The binder, an antibody Fv, covered a surface formed by helices and the neighbouring loops and strands of the molybdopterin synthase sulfur carrier subunit from Thermoactinomycetaceae. This surface was rich in arginine and glutamate, with small polar and hydrophobic side chains among them.

Target sequence: MIRILCFAEIGEKLGNSISITAVENMTVSALRRELGRQYPECRELIETCMIAVNQEYAREETIIGTKDEVALIPPISGG

Starting heavy and light variable domains: VH: QVQLVQSGGGLVKPGGSLRLSCAASGFTVRLYTMSWIRQAPGKGLEWVSDIEAYNGRTEYADFVKGRLTISRDNVKNSMYLHMNSLRVEDTAVYYCARITSFSAVWGQGTLVTVSA VL: EIVMTQSPGTLSLSPGETATLSCRASQMVNYSNLAWYQQRRGQAPRLLIYGASDLATDTPDRFRGSGSGTDFILTISRLEPEDFAVYYCQYSYDGRRTFGQGTKLEIK

Folding the sequences together gives this model.
Amino acid sequence: MIRILCFAEIGEKLGNSISITAVENMTVSALRRELGRQYPECRELIETCMIAVNQEYAREETIIGTKDEVALIPPISGG
Amino acid sequence: QVQLVQSGGGLVKPGGSLRLSCAASGFTVRLYTMSWIRQAPGKGLEWVSDIEAYNGRTEYADFVKGRLTISRDNVKNSMYLHMNSLRVEDTAVYYCARITSFSAVWGQGTLVTVSA
Amino acid sequence: EIVMTQSPGTLSLSPGETATLSCRASQMVNYSNLAWYQQRRGQAPRLLIYGASDLATDTPDRFRGSGSGTDFILTISRLEPEDFAVYYCQYSYDGRRTFGQGTKLEIK
Repeated sequence: MIRILCFAEIGEKLGNSISITAVENMTVSALRRELGRQYPECRELIETCMIAVNQEYAREETIIGTKDEVALIPPISGG
Repeated sequence: QVQLVQSGGGLVKPGGSLRLSCAASGFTVRLYTMSWIRQAPGKGLEWVSDIEAYNGRTEYADFVKGRLTISRDNVKNSMYLHMNSLRVEDTAVYYCARITSFSAVWGQGTLVTVSA
Repeated sequence: EIVMTQSPGTLSLSPGETATLSCRASQMVNYSNLAWYQQRRGQAPRLLIYGASDLATDTPDRFRGSGSGTDFILTISRLEPEDFAVYYCQYSYDGRRTFGQGTKLEIK
């Protein structure tokens, strides 16, 4: 399982801490797609969120493991 | 509504330069990864370049070899493809696109013809 | 480099029939990054399926995607006249994108 901290608007919609099933070599982009499958009403918000891994903003190809701290951070000043 | 409107194509000679423009409306371009994809007459789709959401990191297909450069202007809410040292094989319709995990929005396409 | 190879190159069928289009990767790929596009004559491409099997907005349910690993299939049941078009699979990896060469679905 990968635990995900959700802040601001995304936390209000999904909850402040959620989990998804980890897959081998899961990238940030794959995480984003899986979240959109589980929370289809939030797909647009999920797409605009920045994703942090271990308190650093991550690239779409960054590999995420079950020991990593993952956060979804919606844009504050952008749309 | 979300829309991409393209301009800037045309006819140039080999070795020439062009700048293709892609103006976005209905969304903020900085928040999305943006793409250029081309299609030679009668041929399939070929990915050219991406510019990544937020950080603006760029990626290019191998055939580009530094001749084509993607850029983004967040004030004008627009994306560009700067084309240099053009070759006959660069002749194609060039599309800009916003491709997300769940959707895709395409511009109308811009023809670039490179001919002696 | 990952290459996506589509087959057949051209498929000739009649309305009402079922089309089966194949896309094969040159190595094992993550199905979550596999998409299918439709391009009708004179139009920009349109996303049909993402994540190998999930229908994009406005994709009719007669379209079905499946597969994993190296082998992916697009199935179109009960073909309608508007379904006769070119279909591309597309894979994204390492910040890059690669398209298959396309399958033309033409009316018999």

All structures and binding outcomes described here were computational predictions, and none was measured. Binder residues are marked heavy or light, and numbering runs sequentially along each chain rather than following an antibody scheme. Each variant was made from the current lead, meaning the best design so far, and compared with it.

The first edit, heavy E52K, reversed the charge of a CDR-H2 glutamate that only grazed target Arg59. The variant underperformed the starting design in silico and was dropped. It yielded no reliable model of the complex, so the lysine's contacts were unknown. Repulsion was a plausible cause, since the edit put a positive charge near target Arg59, which already had heavy Arg57 beside it.

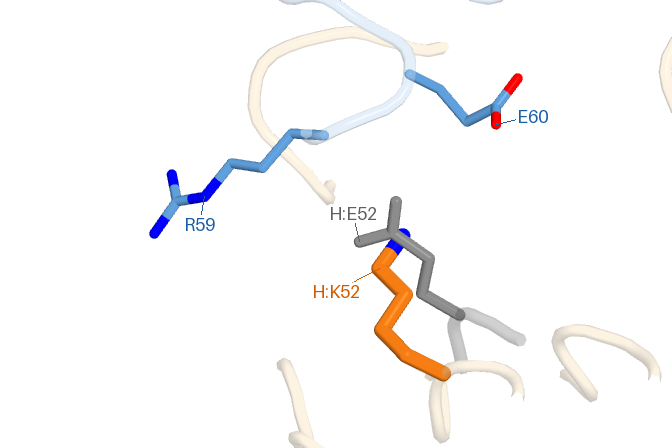
Heavy E52K is shown with the old side chain in gray, the new one in orange, and target Arg59 and Glu60 in blue. Only one of the repeated predictions is pictured each time, with dashes for its possible hydrogen bonds; the text counts only contacts that most of the models share.

Heavy Y54M replaced a CDR-H2 tyrosine that hydrogen-bonded to the backbone of target Thr48 and rested against target Met50. By the score, this variant was inferior to the current lead. Its placement on the target was uncertain. Methionine is hydrophobic but has neither a hydroxyl nor a flat ring, and losing either could have accounted for the result.

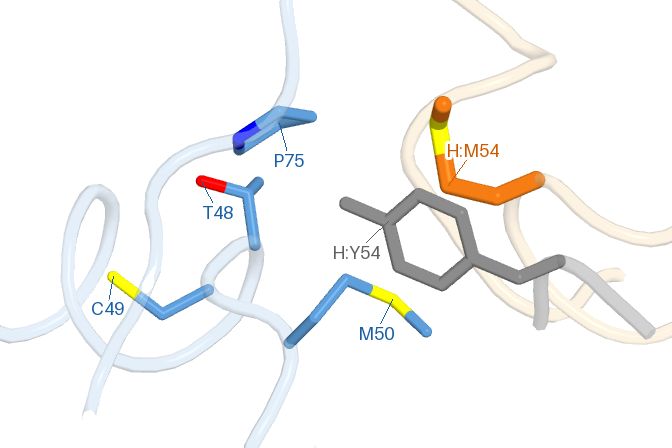
Heavy Y54M is shown beside target Thr48, Cys49, Met50 and Pro75.

Heavy E52R returned to the glutamate at the edge of target Arg59, this time with arginine. The variant underperformed in silico, and no dependable pose emerged. Both basic replacements had now fared poorly, consistent with a cost for trading negative charge for positive near a target arginine.

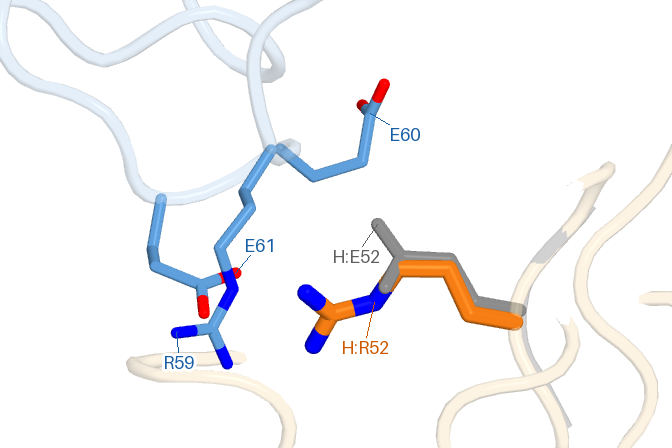
Heavy E52R is laid onto the earlier design's pose, near target Arg59, Glu60 and Glu61.

In CDR-H3, heavy S101Y put a large aromatic residue in place of a serine that brushed target Arg32 and Arg33. The result was inferior by the score, leaving the current lead unchanged. The tyrosine's contacts could not be assigned with confidence, but there may have been too little room for a ring between the loop and the target helix.

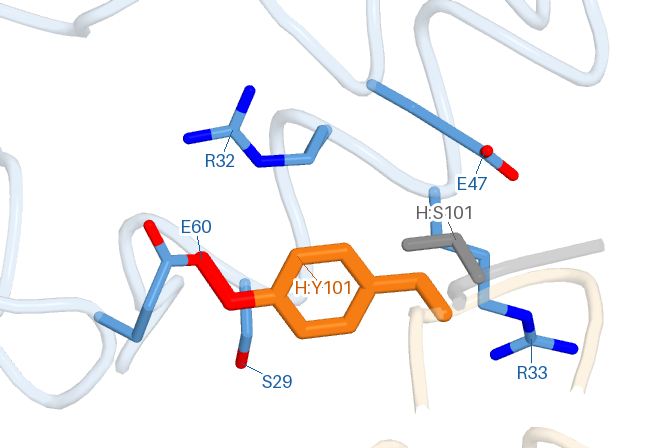
Heavy S101Y is shown among target Ser29, Arg32, Arg33, Glu47 and Glu60.

Light D94Y changed a CDR-L3 aspartate that made only marginal contact with target Glu61. In silico, the variant underperformed the current lead. The complex was too uncertain to interpret, leaving it open whether the lost negative charge or the added bulk mattered more.

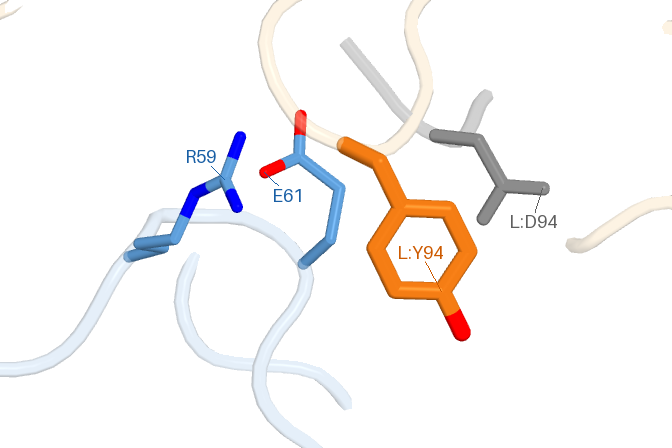
Light D94Y is shown with target Arg59 and Glu61.

Heavy F102P introduced proline into CDR-H3, where phenylalanine had lain against target Arg33, Gly36, Arg43 and Glu47. This variant was inferior by the score and gave no trustworthy pose. Proline offers much less packing surface than an aromatic ring and also restricts the backbone, so lost contact, a reshaped loop or both could have been responsible.

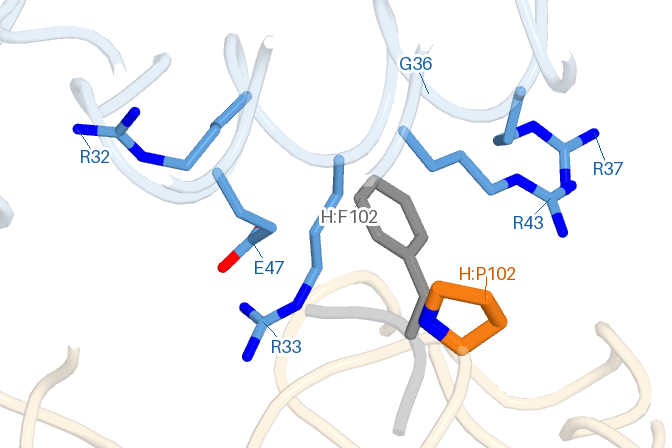
Heavy F102P is laid onto the earlier design's pose, with target Arg33, Gly36, Arg43 and Glu47 among the residues drawn.

Heavy F102Y added a hydroxyl to the same ring, which sat among target Arg33, Gly36, Arg43 and Glu47. The variant outperformed the starting design by a wide margin in silico and became the current lead. The tyrosine kept only the packing against target Arg43 and Glu47, and heavy Thr100 lost its contact with the latter. However, heavy Ser101 now met target Ser29 and hydrogen-bonded through its backbone to target Arg33, while heavy Tyr54 settled against target Thr48. A more polar ring may have suited these charged surroundings and allowed the nearby loops to seat better.

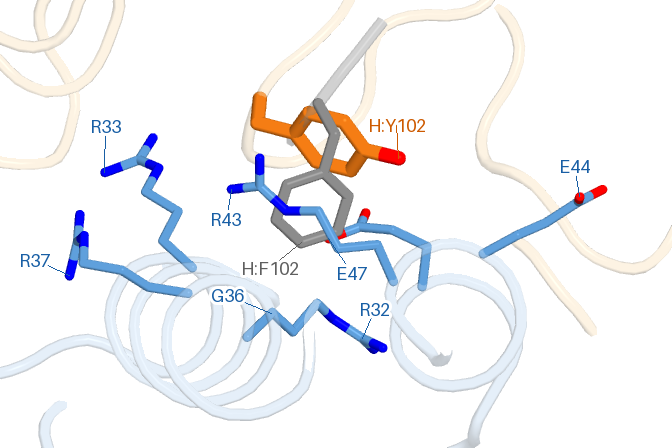
Heavy F102Y is shown with target Arg32, Arg33, Gly36, Arg37, Arg43, Glu44 and Glu47.

With heavy Tyr102 carried forward, light N33E placed an acid in CDR-L1. The asparagine had hydrogen-bonded to target Arg33 at the start, but in the current lead it only skimmed target Thr27, Ser29 and Glu61. The variant was superior by the score, and the edit was kept. The glutamate hydrogen-bonded to target Thr27 and Ser29 and leaned against target Thr27 and Glu61, while heavy Ser101 and Tyr102 gained contact with target Arg33. The longer side chain probably brought good hydrogen-bond acceptors within reach of the threonine and serine, outweighing the nearby like charge of target Glu61.

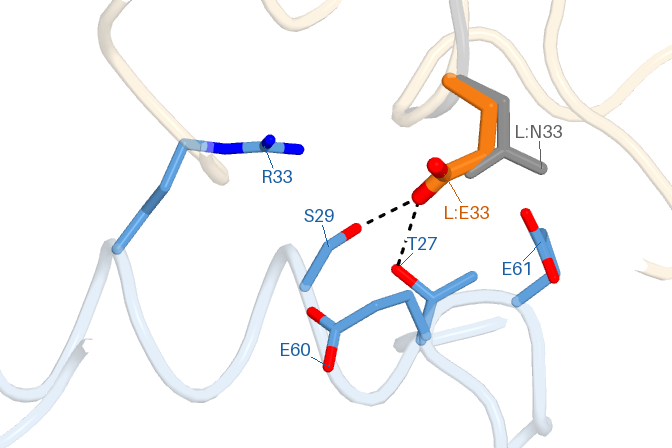
Light N33E is shown near target Thr27, Ser29, Arg33, Glu60 and Glu61.

Light S92I put a branched hydrophobic side chain into CDR-L3, where serine lightly touched target Glu61. It greatly underperformed the current lead in silico. The isoleucine found no consistent partner on the target, and the binder acid lying close to target Glu61 was now light Asp94 instead of light Glu33. The extra bulk may have shifted the light-chain loops while offering nothing to a charged part of the surface.

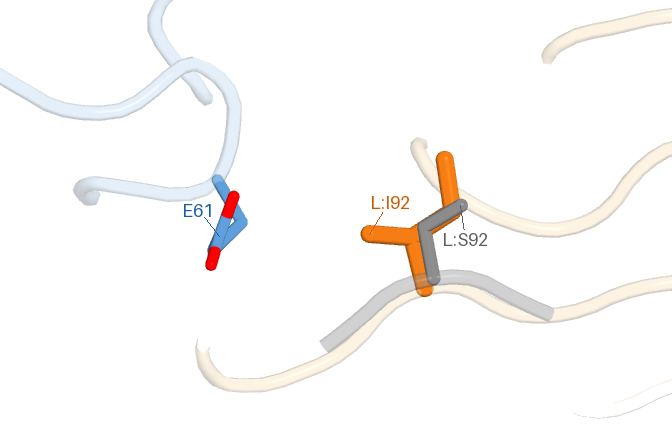
Light S92I is shown with target Glu61.

Light S32F replaced a CDR-L1 serine that hydrogen-bonded to target Thr27 and, through its backbone, to target Arg33. This variant outperformed the current lead in silico and took its place. The backbone bond survived, and the ring spread across target Val23, Asn25, Met26 and Ala30. Covering this largely hydrophobic patch apparently more than repaid the loss of the serine's bond to target Thr27.

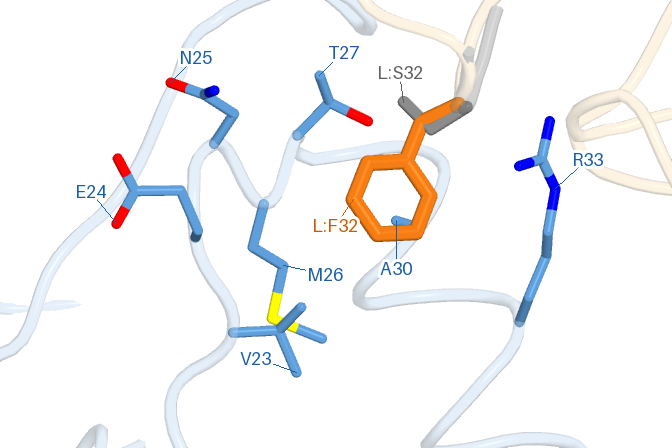
Light S32F is shown with target Val23, Glu24, Asn25, Met26, Thr27, Ala30 and Arg33.

On a current lead carrying heavy F102Y, light N33E and light S32F, heavy L31I altered a CDR-H1 leucine that rested on target Thr48 and Pro75. By the score, the variant was far inferior. Isoleucine touched the same residues, so its own contacts did not explain the drop. Elsewhere, heavy Tyr54 traded its packing against target Thr48 and Cys49 for target Pro75, heavy Arg57 stopped packing against target Arg59, and heavy Thr100 gained a hydrogen bond to target Glu47. Branching closer to the backbone may have disturbed the fit of neighbouring CDR-H2.

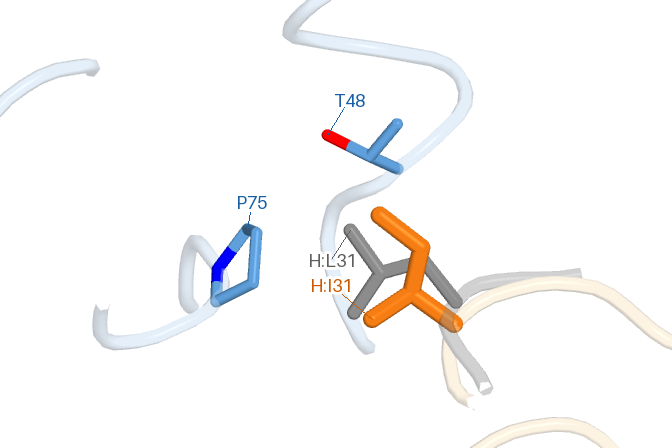
Heavy L31I is shown beside target Thr48 and Pro75.

Heavy N55R gave length and positive charge to a CDR-H2 position where asparagine scarcely reached target Tyr57. The variant was about level with the current lead by the score and was not adopted. Arginine made the same glancing contact, although light Asp94 lost a hydrogen bond from its backbone to target Arg59. The position was probably too peripheral for this exchange to matter much.

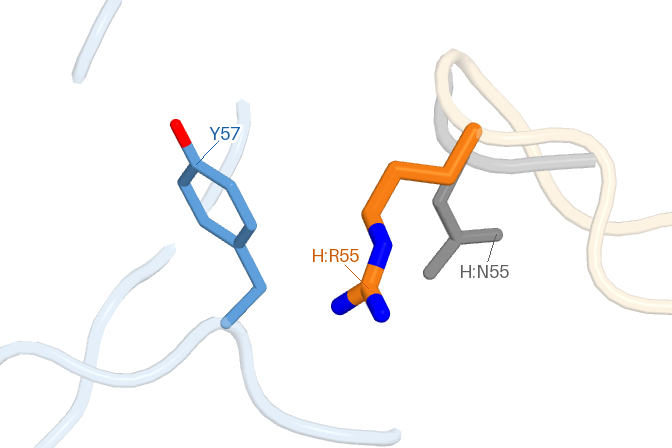
Heavy N55R is shown with target Tyr57.

Heavy E52A trimmed the CDR-H2 glutamate to a methyl group. In the current lead, that glutamate formed a salt bridge with target Arg59. The variant underperformed severely in silico. Alanine had no lasting contact with the target, and packing was also lost between heavy Tyr54 and target Cys49, heavy Ser101 and target Arg32, and light Glu33 and target Glu61. Since a neutral residue fared poorly as well as lysine and arginine, the acid itself seemed valuable, and repulsion alone could not explain the pattern.

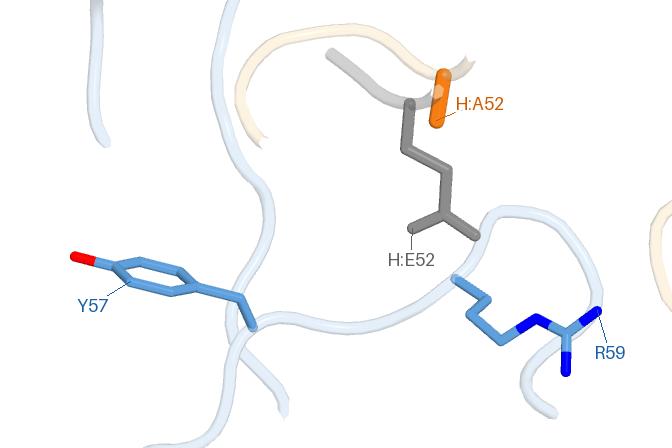
Heavy E52A is shown near target Tyr57 and Arg59.

Heavy S101A removed the hydroxyl of the CDR-H3 serine. By then this residue nestled against target Ser29 and Arg32, hydrogen-bonded through its backbone to target Arg33 and Glu47, and bonded to the latter through its side chain too. In silico, the variant roughly matched the current lead, which was retained. Alanine preserved the packing and the bond to target Arg33 but lost those to target Glu47, which heavy Tyr32 and Thr100 engaged instead. Heavy Tyr102 gained a hydrogen bond to the backbone of target Arg43, while heavy Arg57 lost its packing against target Arg59. Taken with the earlier tyrosine variant, this suggested that small size mattered more here than the hydroxyl.

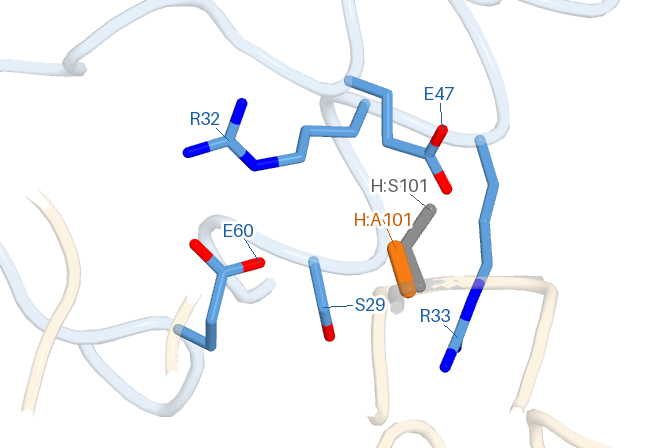
Heavy S101A is shown among target Ser29, Arg32, Arg33, Glu47 and Glu60.

Light F32W enlarged the CDR-L1 residue whose ring covered target Val23, Asn25, Met26 and Ala30 and whose backbone bonded to target Arg33. It proved far inferior by the score. Tryptophan covered the same patch and added a hydrogen bond to target Thr27, but the backbone bond was gone. Serine and phenylalanine had both allowed that bond, so accommodating the larger ring may have pushed the loop out of position.

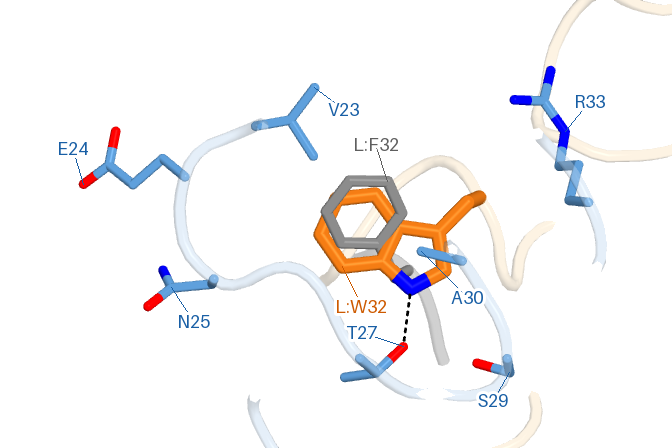
Light F32W is shown with target Val23, Glu24, Asn25, Thr27, Ser29, Ala30 and Arg33.

Heavy Y54N substituted a short amide for the CDR-H2 tyrosine, which lay along target Thr48, Cys49 and Met50 and hydrogen-bonded to the threonine's backbone. The variant underperformed the current lead in silico. Asparagine retained only the contact with target Met50. Heavy Arg30 gained a hydrogen bond to the backbone of target Ile76, and light Asp94 lost its backbone bond to target Arg59. As neither methionine nor asparagine could stand in, the site probably favored tyrosine's combination of a broad ring and a far-reaching hydroxyl.

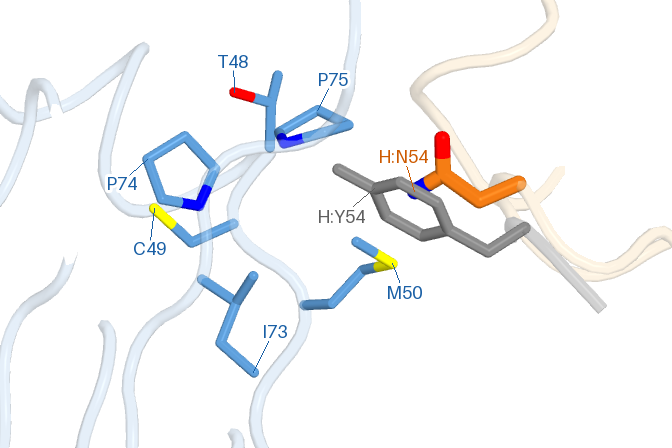
Heavy Y54N is shown with target Thr48, Cys49, Met50, Ile73, Pro74 and Pro75.

The best design overall combined heavy F102Y, light N33E and light S32F. It was far superior to the starting design by the score, and its interface was predicted with confidence.

Final sequence: VH: QVQLVQSGGGLVKPGGSLRLSCAASGFTVRLYTMSWIRQAPGKGLEWVSDIEAYNGRTEYADFVKGRLTISRDNVKNSMYLHMNSLRVEDTAVYYCARITSYSAVWGQGTLVTVSA VL: EIVMTQSPGTLSLSPGETATLSCRASQMVNYFELAWYQQRRGQAPRLLIYGASDLATDTPDRFRGSGSGTDFILTISRLEPEDFAVYYCQYSYDGRRTFGQGTKLEIK

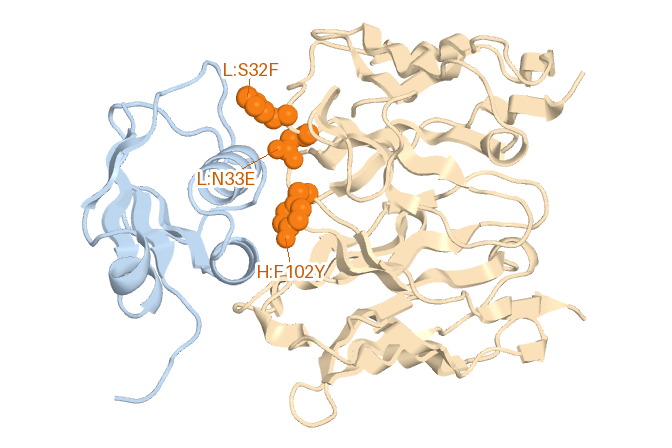
The whole final complex is shown with the target in pale blue, the binder in pale orange, and the side chains that differ from the start as orange spheres.

Against this target, the predictions favored aromatic side chains of a particular fit: tyrosine at heavy 102 against target Arg43 and Glu47, tyrosine at heavy 54 along target Thr48 to Met50, and phenylalanine at light 32 over target Val23, Met26 and Ala30. They also favored well-placed acids. Light Glu33 hydrogen-bonded to target Thr27 and Ser29, while heavy Glu52, light Asp94 and the untested heavy Glu59 formed modelled salt bridges with target Arg59. Small residues suited heavy 101 and light 92, leucine suited heavy 31, and heavy 55 accepted either asparagine or arginine.

The changes to avoid, by the same predictions, were removing the acid at heavy 52 or light 94, giving up the ring at heavy 54 or 102, and placing isoleucine at heavy 31 or light 92. Oversized rings were likewise disfavored where the binder's backbone bonded to target Arg33, namely tyrosine at heavy 101 and tryptophan at light 32.